Recognition of a bacterial MaoC-like protein by a minibinder

An aspartate, held in a loop near a tyrosine and a histidine, marked one end of the binding site on a bacterial MaoC-like domain-containing protein. Beyond it lay a largely nonpolar helical surface and the edge of a β-strand.

Target sequence: MPEYISLPITRTHLVRYAGASGDFNPLHHDQTFANTIGLQNVIAHGMFIMAIAGEAITSWIGNKNIKKFHSRFLAKTEPVDWDNFENTKDRATIVVKGKVIRLFVENGEKLFECKIVAENLLGSKKLSGSFIAVVTGEPPRDVNE

Starting binder, 76 residues: DSYLYKVILIAEALASTGEPEAEITAYGLKARKTYDPEKEIIRVIFRDKDTGKLLSEIIIDLKTGDVWLFVFEVPN

In silico complex, binder last:
């Protein structure tokens, strides 16, 4: 699969996601709350990272071919700091990578399984998982080999 | 935007509520949360708002942080 790269995640992105999702846990927007529970910074919602991975999957196969999507949250993601953009942009930029690991048939349908990982530009793994989709032609088999 | 994005948003909304059962209608979907305290999972079932057709299910494993999304039928 081609690599899918996000924009650097900003605090504004987290505020928009909180509004869209209705998850207003102050951990995702209130610095003083984050400090109270032992964190140095606010963090992205774990499911926001899954949503970014879902956008990557949609960019690869569209909306109509997906059968299953599994994710496991691995690590927290800190947003970029506007007053220190050059030193914080890479921690906040997510790359989603996917590799087709098998082809199979189930109930008369040709399917493929793709392993995925979402990591920041510093190499920190944030989410791992897989998806299963319908083969609609020649699926990409060779991503980043 | 994408179907995956919409169902993840709704699942997060339902998961963030403190109620063991809840329902949201949004983006043409009717979504229902149930909570199983013995397995420590949240289940969200998605149906088409207009037809009632079963479209998808999300299972959130609270022990591991795993999220499973099953697509039974894709909306138009």
């Amino acid at each position: 699969m081609p690599e899918y790269i996000s924009l650097p995640i900003t605090r504004t992105h987290l505020v928009r996601y909180a509004g869209a999702s209705g998850d207003f846990n102050p951990l995702h927007h209130d610095q003083t709350f984050a400090n109270t529970i032992g964190l140095q910074n606010v963090i992205a919602h774990g499911m926001f990272i899954m949503a970014i991975a879902g956008e990557a999957i949609t960019s690869w196969i569209g909306n109509k071919n997906i059968k299953k999507f599994h994710s496991r949250f691995l690590a927290k993601t800190e947003p970029v700091d506007w007053d220190n953009f050059e030193n914080t942009k890479d921690r906040a930029t997510i790359v989603v990578k996917g590799k087709v690991i098998r082809l199979f048939v189930e109930n008369g349908e040709k399917l493929f399984e793709c392993k995925i990982v979402a990591e920041n530009l510093l190499g920190s793994k944030k989410l791992s998982g897989s998806f299963i989709a319908v083969v609609t032609g020649e699926p990409p088999r060779d991503v980043n080999e | 935007d994408s179907y995956l994005y919409k169902v993840i948003l709704i699942a997060e909304a339902l998961a963030s509520t403190g109620e063991p059962e809840a329902e949201i209608t949004a983006y043409g979907l009717k979504a229902r949360k149930t909570y199983d305290p013995e397995k420590e999972i949240i289940r969200v079932i998605f149906r088409d708002k207009d037809t009632g057709k079963l479209l998808s299910e999300i299972i959130i494993d609270l022990k591991t942080g795993d999220v499973w999304l099953f697509v039974f039928e894709v909306p138009n």

All structures and outcomes described here were computational predictions, untested by experiment.

The binder's first helix laid L4 and I8 against the target's nonpolar surface and brought E12 close to the aspartate, target D23. Its fifth strand paired with target K67, F69 and S71 through backbone hydrogen bonds. Each mutant carried several binder substitutions at once and was compared with the parent sequence, the best design up to that point.

The first mutant combined L4A, E12M and A13E. L4 had touched target G54, I57 and I66, E12 had hydrogen-bonded to target Y17, and A13 had shared a backbone hydrogen bond with target S21. The result was a predicted loss. A4 reached only G54 and both hydrogen bonds disappeared, suggesting a looser hold at two points along the helix.

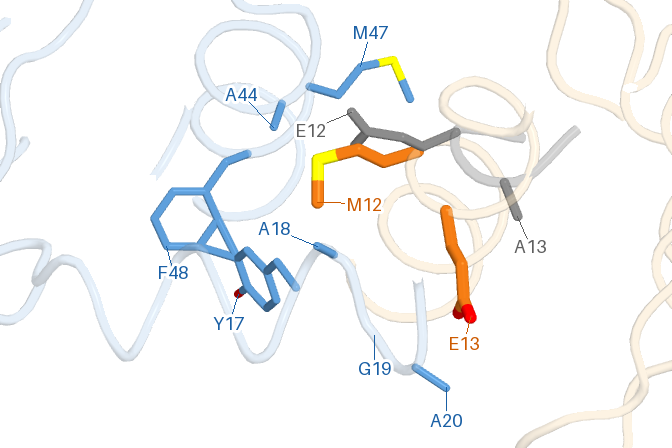
E12M and A13E near target Y17, A20 and M47, with old side chains gray, new ones orange and target residues blue. The close-ups each come from a single predicted structure, whose polar contacts are dashed; some don't hold up in repeat predictions, and the text doesn't count them.

Next came Y5F, E12A and W68Y. Y5 had rested on target A51 and E55, E12 among target Y17, S21, D23, H45 and M47, and W68 on target K68 and H70. This mutant was predicted to bind more weakly. F5 kept its partners, but A12 retained only M47 and Y68 only H70. Lost contact probably outweighed any relief from removing a negative charge near target D23.

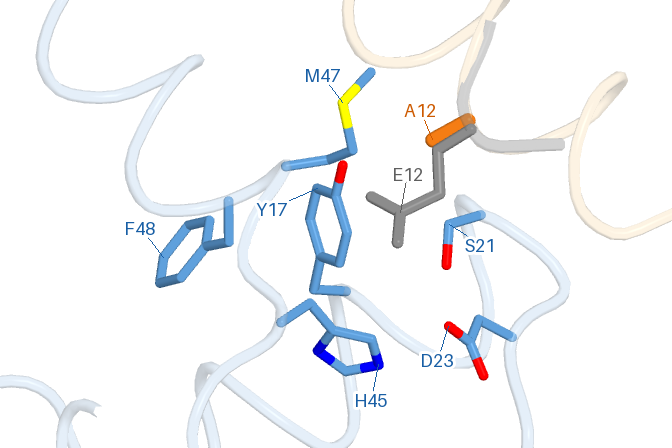
E12A among target Y17, S21, D23, H45 and M47.

Y3F, E12H and G65K altered a residue whose backbone bonded to target N63, the glutamate beside target D23, and a glycine that only grazed the target strand. The modelled interface improved, and this became the parent sequence. F3 kept the backbone bond, H12 hydrogen-bonded to both target Y17 and D23, and K65 lay against target F73 and paired with its backbone. Replacing a repulsion with a hydrogen bond and extending the strand pairing could each have contributed.

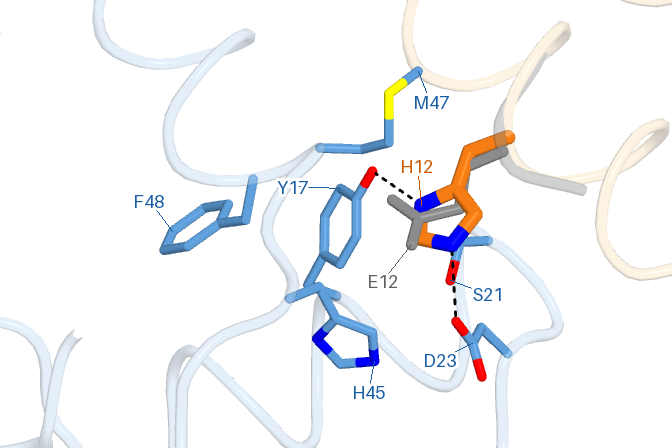
E12H with target Y17, D23 and H45.

In the mutant bearing A13K, W68Y, L69I and F70Y, the replaced residues had touched target S21, H70, F69 and K68, respectively. The predicted effect was positive, and all four substitutions entered the parent sequence. Those contacts persisted while I69 also reached target M50, L4 gained target F69, and I8 met target M47. Closer nonpolar packing was a plausible cause.

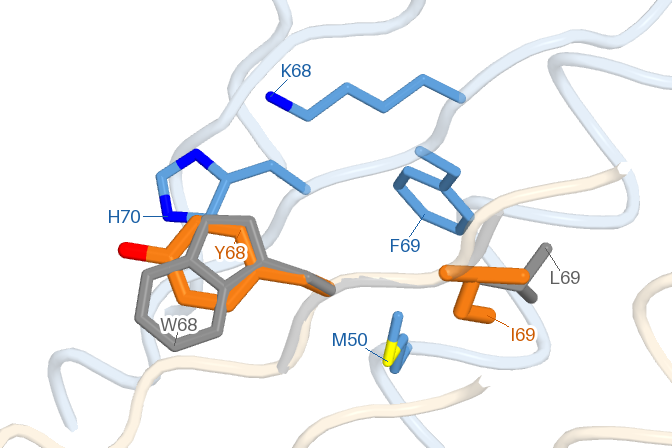
L69I and W68Y beside target M50, K68, F69 and H70.

L4P, I69R, Y70F and N76D followed. L4 and I69 had both contacted target F69, Y70 had lain along target K68, and the N76 backbone had bonded to target K64. A large predicted loss resulted. P4 scarcely reached the target, R69 kept only its backbone bond, and D76 made no lasting contact. Proline lacks leucine's reach, and arginine was probably ill suited to the nonpolar patch.

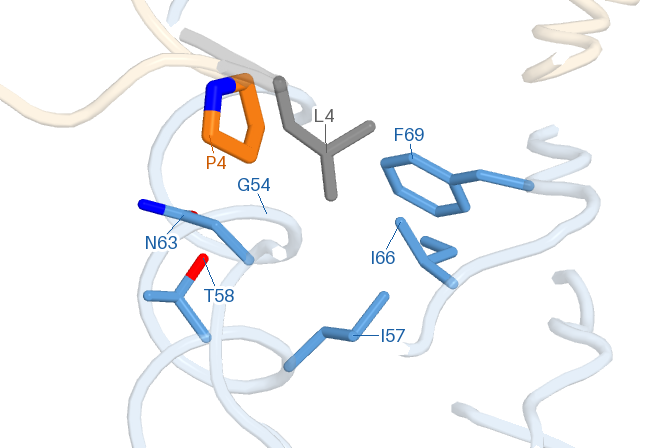
L4P near target G54, I57, I66 and F69.

Another mutant carried S2H, Y5V, Y70E and V71D. S2 had hydrogen-bonded to target E55, Y5 had touched target A51, and Y70 and V71 had covered target I66 through K68. The modelled interface deteriorated sharply. H2 lost the hydrogen bond, V5 shifted to E55, and the two acidic residues hardly met the target despite its nearby lysines. Loss of the backbone bond to target K67 suggested a fraying strand pair.

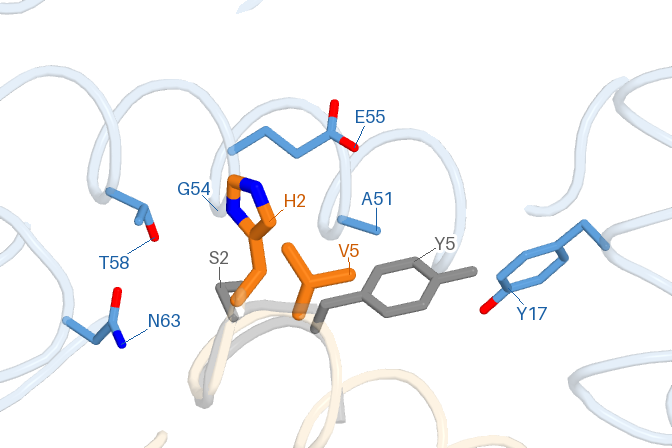
Y5V and S2H with target A51, E55 and T58.

L9F, K65E, I69E and Y70W were made together. L9 had contacted target Y17, A20 and S21, while the strand residues had met target F73, M50, F69 and K68. Binding was predicted to be much weaker. F9 lost Y17, and E69 kept its backbone bond but left the M50 and F69 side chains. A charge facing that nonpolar patch was again a likely cost.

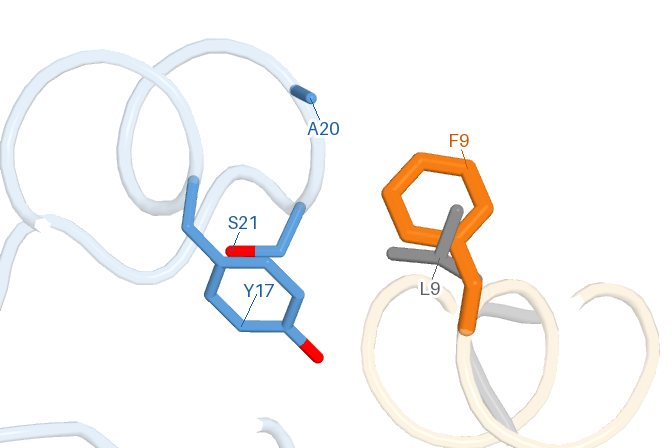
L9F beside target Y17, A20 and S21.

Of the residues changed by Y5F, K6I and Y27G, only Y5 had held a steady contact, with target A51. Predicted binding was essentially unchanged, and the parent sequence was kept. F5 still touched A51 and the other two stayed clear of the target, so the hydroxyl of Y5 appeared dispensable.

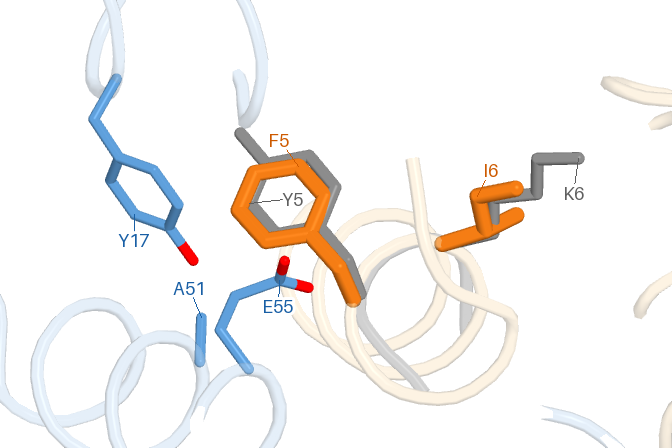
Y5F and K6I with target Y17, A51 and E55.

L4M, I8F and V74E replaced the leucine beside target I57, the isoleucine on target M47, M50 and A51, and a valine against target K64. The predicted effect was strongly negative. All three kept their partners and F8 added target F69, but binder I69 lost target M50. The larger ring may have crowded the interface, although the contacts alone did not explain so large a change.

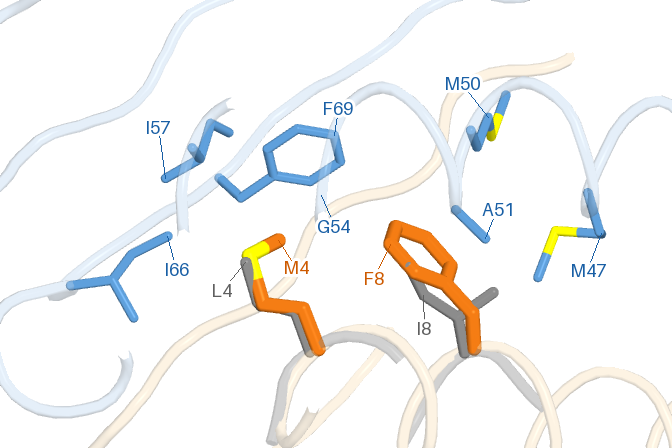
I8F and L4M against target M47, M50, I57 and F69.

The next set was K65P, D66I, Y68Q and P75D. K65 had paired with target F73, D66 had formed a salt bridge with target R72 and a hydrogen bond with target H70, Y68 had also touched H70, and the P75 backbone had bonded to target K64. These substitutions were expected to hurt badly. Q68 stayed on H70, but all those polar links vanished. Proline has no amide hydrogen to donate and may also have distorted the strand.

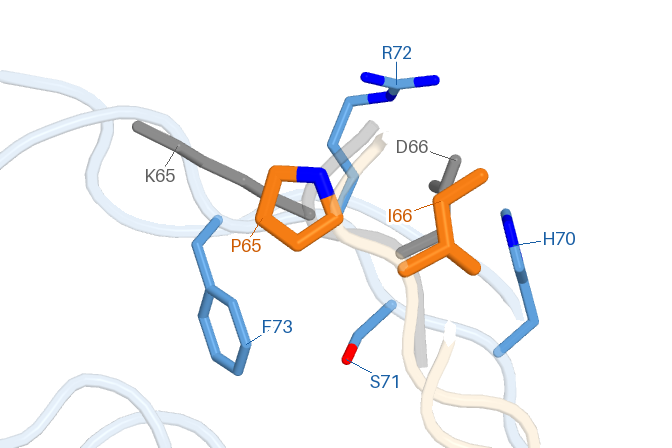
D66I and K65P along target H70, S71, R72 and F73.

K65W, V67S and I69V changed the residues paired with target F73, S71 and F69, and brought a predicted loss. W65 gave up its backbone bond and most of its contact, S67 set a polar group against target M50, and V69 fell short of that methionine. Shorter pairing and poorer nonpolar cover were both possible causes.

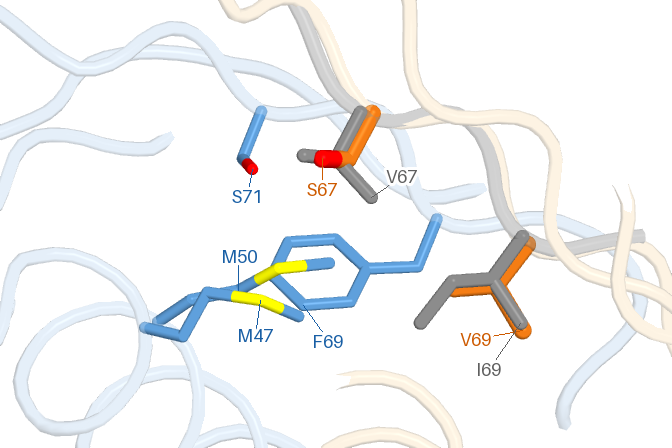
V67S and I69V near target M47, M50, F69 and S71.

F3Y, S16A, D66E and I69L involved residues that had met target N63, D23, H70 and R72, and M50 and F69, in that order. The predicted effect was neutral, and the parent sequence stood. E66 kept the H70 hydrogen bond without the salt bridge, and L69 kept F69 without M50. Neither lost contact seemed essential, though new ones near the binder's amino terminus may have compensated.

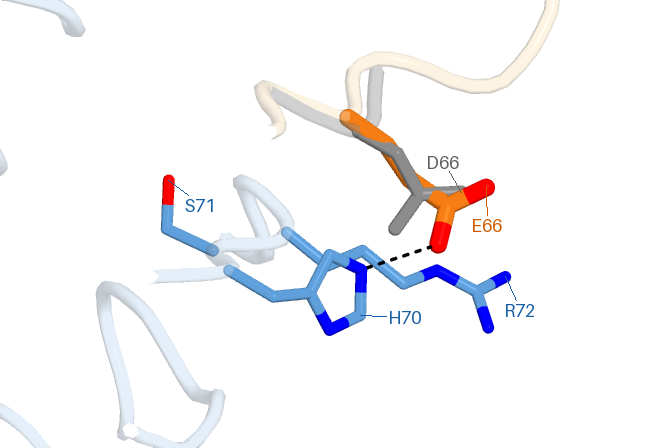
D66E beside target H70, S71 and R72.

L9F and V71D reappeared with D66H and N76Y. L9 had reached target Y17, D66 had bridged to target R72, V71 had rested on target I66 and K67, and N76 had bonded to target K64. The predicted loss was severe. The Y17 contact, the salt bridge and the bond from position 76 were gone. D71 remained paired this time, but its carboxylate probably sat poorly against the target's isoleucine.

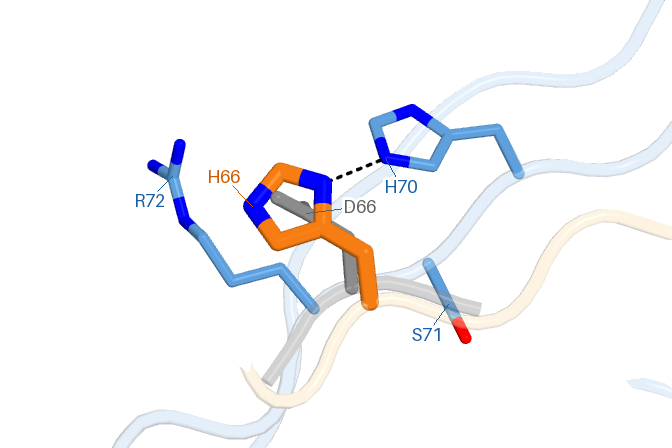
D66H with target H70, S71 and R72.

With K13Y, I69T and V74A, the contacts concerned were those of K13 with target S21, I69 with target M50 and F69, and V74 with target K64. The modelled interface deteriorated. Of these partners only M50 was lost. Since leucine had also missed it without evident harm, threonine's smaller size and polarity offered a likelier explanation.

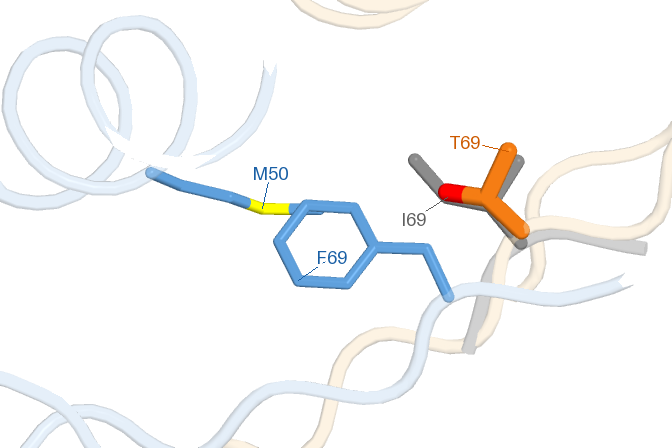
I69T near target M50 and F69.

L4F, K13N and V67I replaced residues lying on target I57 and its neighbors, S21 and M50, respectively. Together they were expected to hurt. F4 kept the leucine's partners, N13 hydrogen-bonded to S21, and I67 added target M47, yet F3 lost its bond to target N63 and V74 left target K64. The added bulk may have displaced the binder's ends.

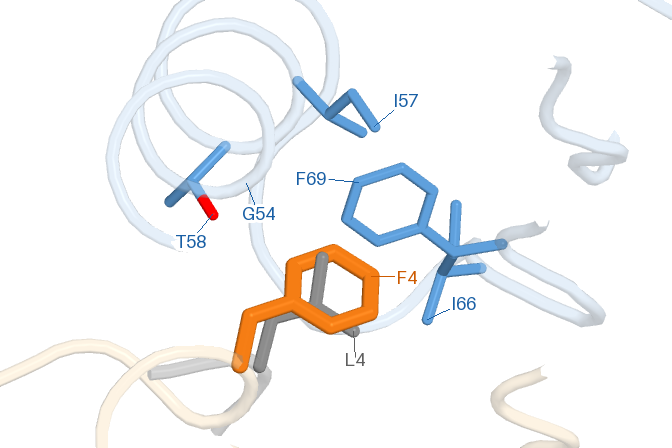
L4F among target G54, I57, I66 and F69.

K65R, D66R and I69A fell on strand residues that had faced target F73, H70, R72, M50 and F69. Weaker binding was predicted. The backbone pairing survived, but R66 put a positive charge near target R72, and A69 no longer reached M50. Repulsion and an underfilled nonpolar patch could both have mattered.

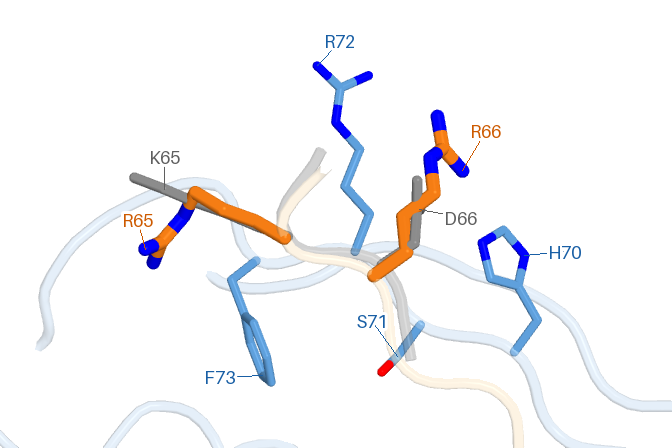
D66R and K65R along target H70, R72 and F73.

In the mutant with S2R, F3N and V71I, the old residues had hydrogen-bonded to target E55, N63 and K67, respectively. The predicted effect was negative. R2 formed a salt bridge with E55 and I71 kept its contacts, but N3 lost the N63 bond and L4 slipped off target I66. The new charge pair apparently did not repay those losses.

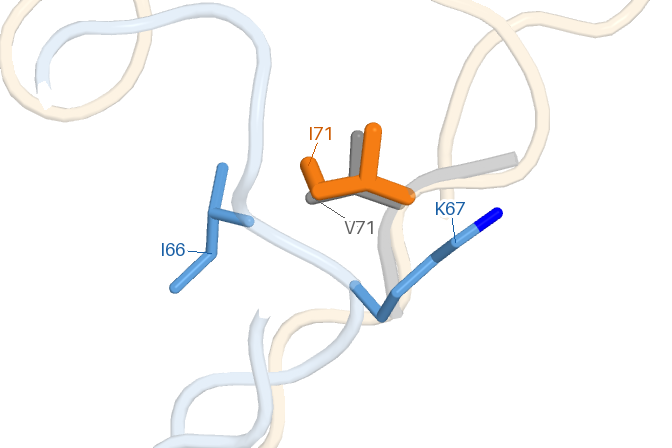
V71I beside target I66 and K67.

F3Y, H12A, K13A and Y70F came next. H12 had hydrogen-bonded to target Y17 and D23, and the others had met target N63, S21 and K68. This mutant was predicted to bind more weakly. A13 gained a backbone bond to S21, but A12 touched only target M47. As with E12A, vacating the polar pocket was the probable cost.

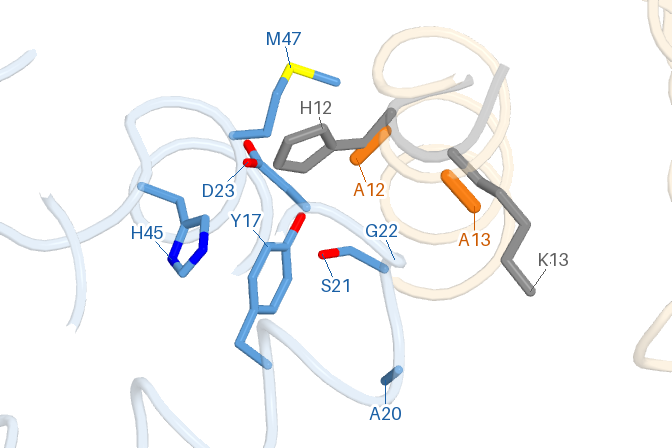
H12A and K13A with target Y17, S21, D23 and M47.

S2Q, L9I and H12N changed the serine bonded to target E55, the leucine on target Y17, A20 and S21, and the histidine in the polar pocket. Predicted binding held about level, and the parent sequence was retained. Q2 lost its hydrogen bond, I9 lost A20, and N12 left target H45 but still bonded to target Y17 and D23. Those two bonds seemed to matter more than the ring itself.

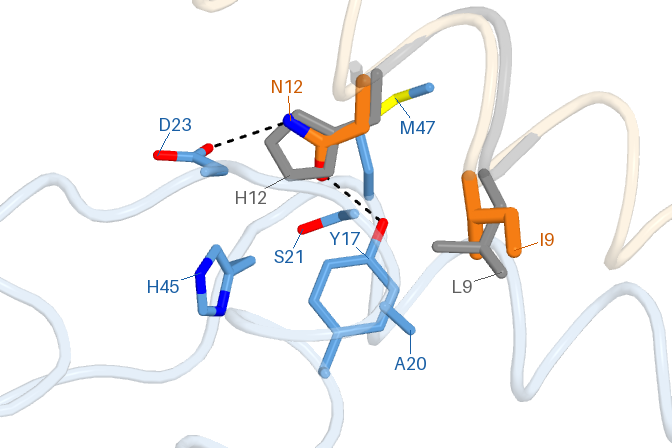
H12N and L9I near target Y17, A20, S21 and D23.

The best design overall was the fourth mutant, which carried Y3F, E12H and G65K together with A13K, W68Y, L69I and F70Y. Its interface was modelled with confidence, and it was predicted to bind far more tightly than the starting binder.

Final sequence: DSFLYKVILIAHKLASTGEPEAEITAYGLKARKTYDPEKEIIRVIFRDKDTGKLLSEIIIDLKTKDVYIYVFEVPN

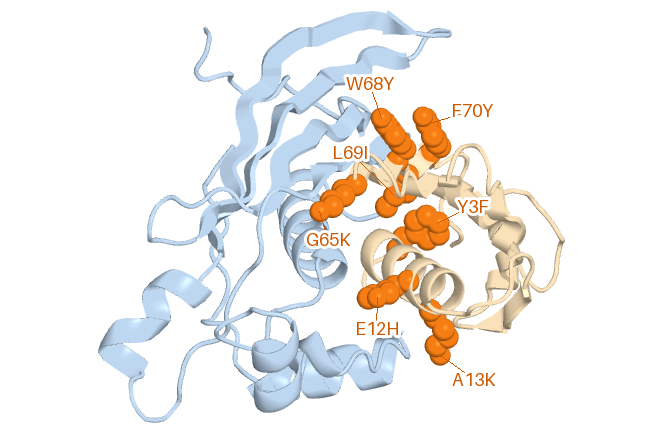
The final complex, with the target pale blue, the binder pale orange and side chains that differ from the start as orange spheres.

Because substitutions always came in groups, the preferences of single positions remained inferences. On the binder's helix, the predictions favored histidine or asparagine at position 12, each able to hydrogen-bond to both target Y17 and D23. They also favored medium-sized aliphatic side chains: leucine at 4 near target I57 and F69, isoleucine at 8 on target M47 and M50, and leucine or isoleucine at 9 beside target Y17.

On the binder's strand, the predictions favored unbroken backbone pairing from target K67 to F73, with lysine at 65, valine at 67 and 71, isoleucine or leucine at 69, and an acidic residue at 66 facing target H70 and R72. They weighed against alanine or methionine at 12, shortened or aromatic side chains at 4, an aromatic ring at 8 or 9, proline or tryptophan at 65, a positive charge at 66, small or charged residues at 69, and aspartate at 71.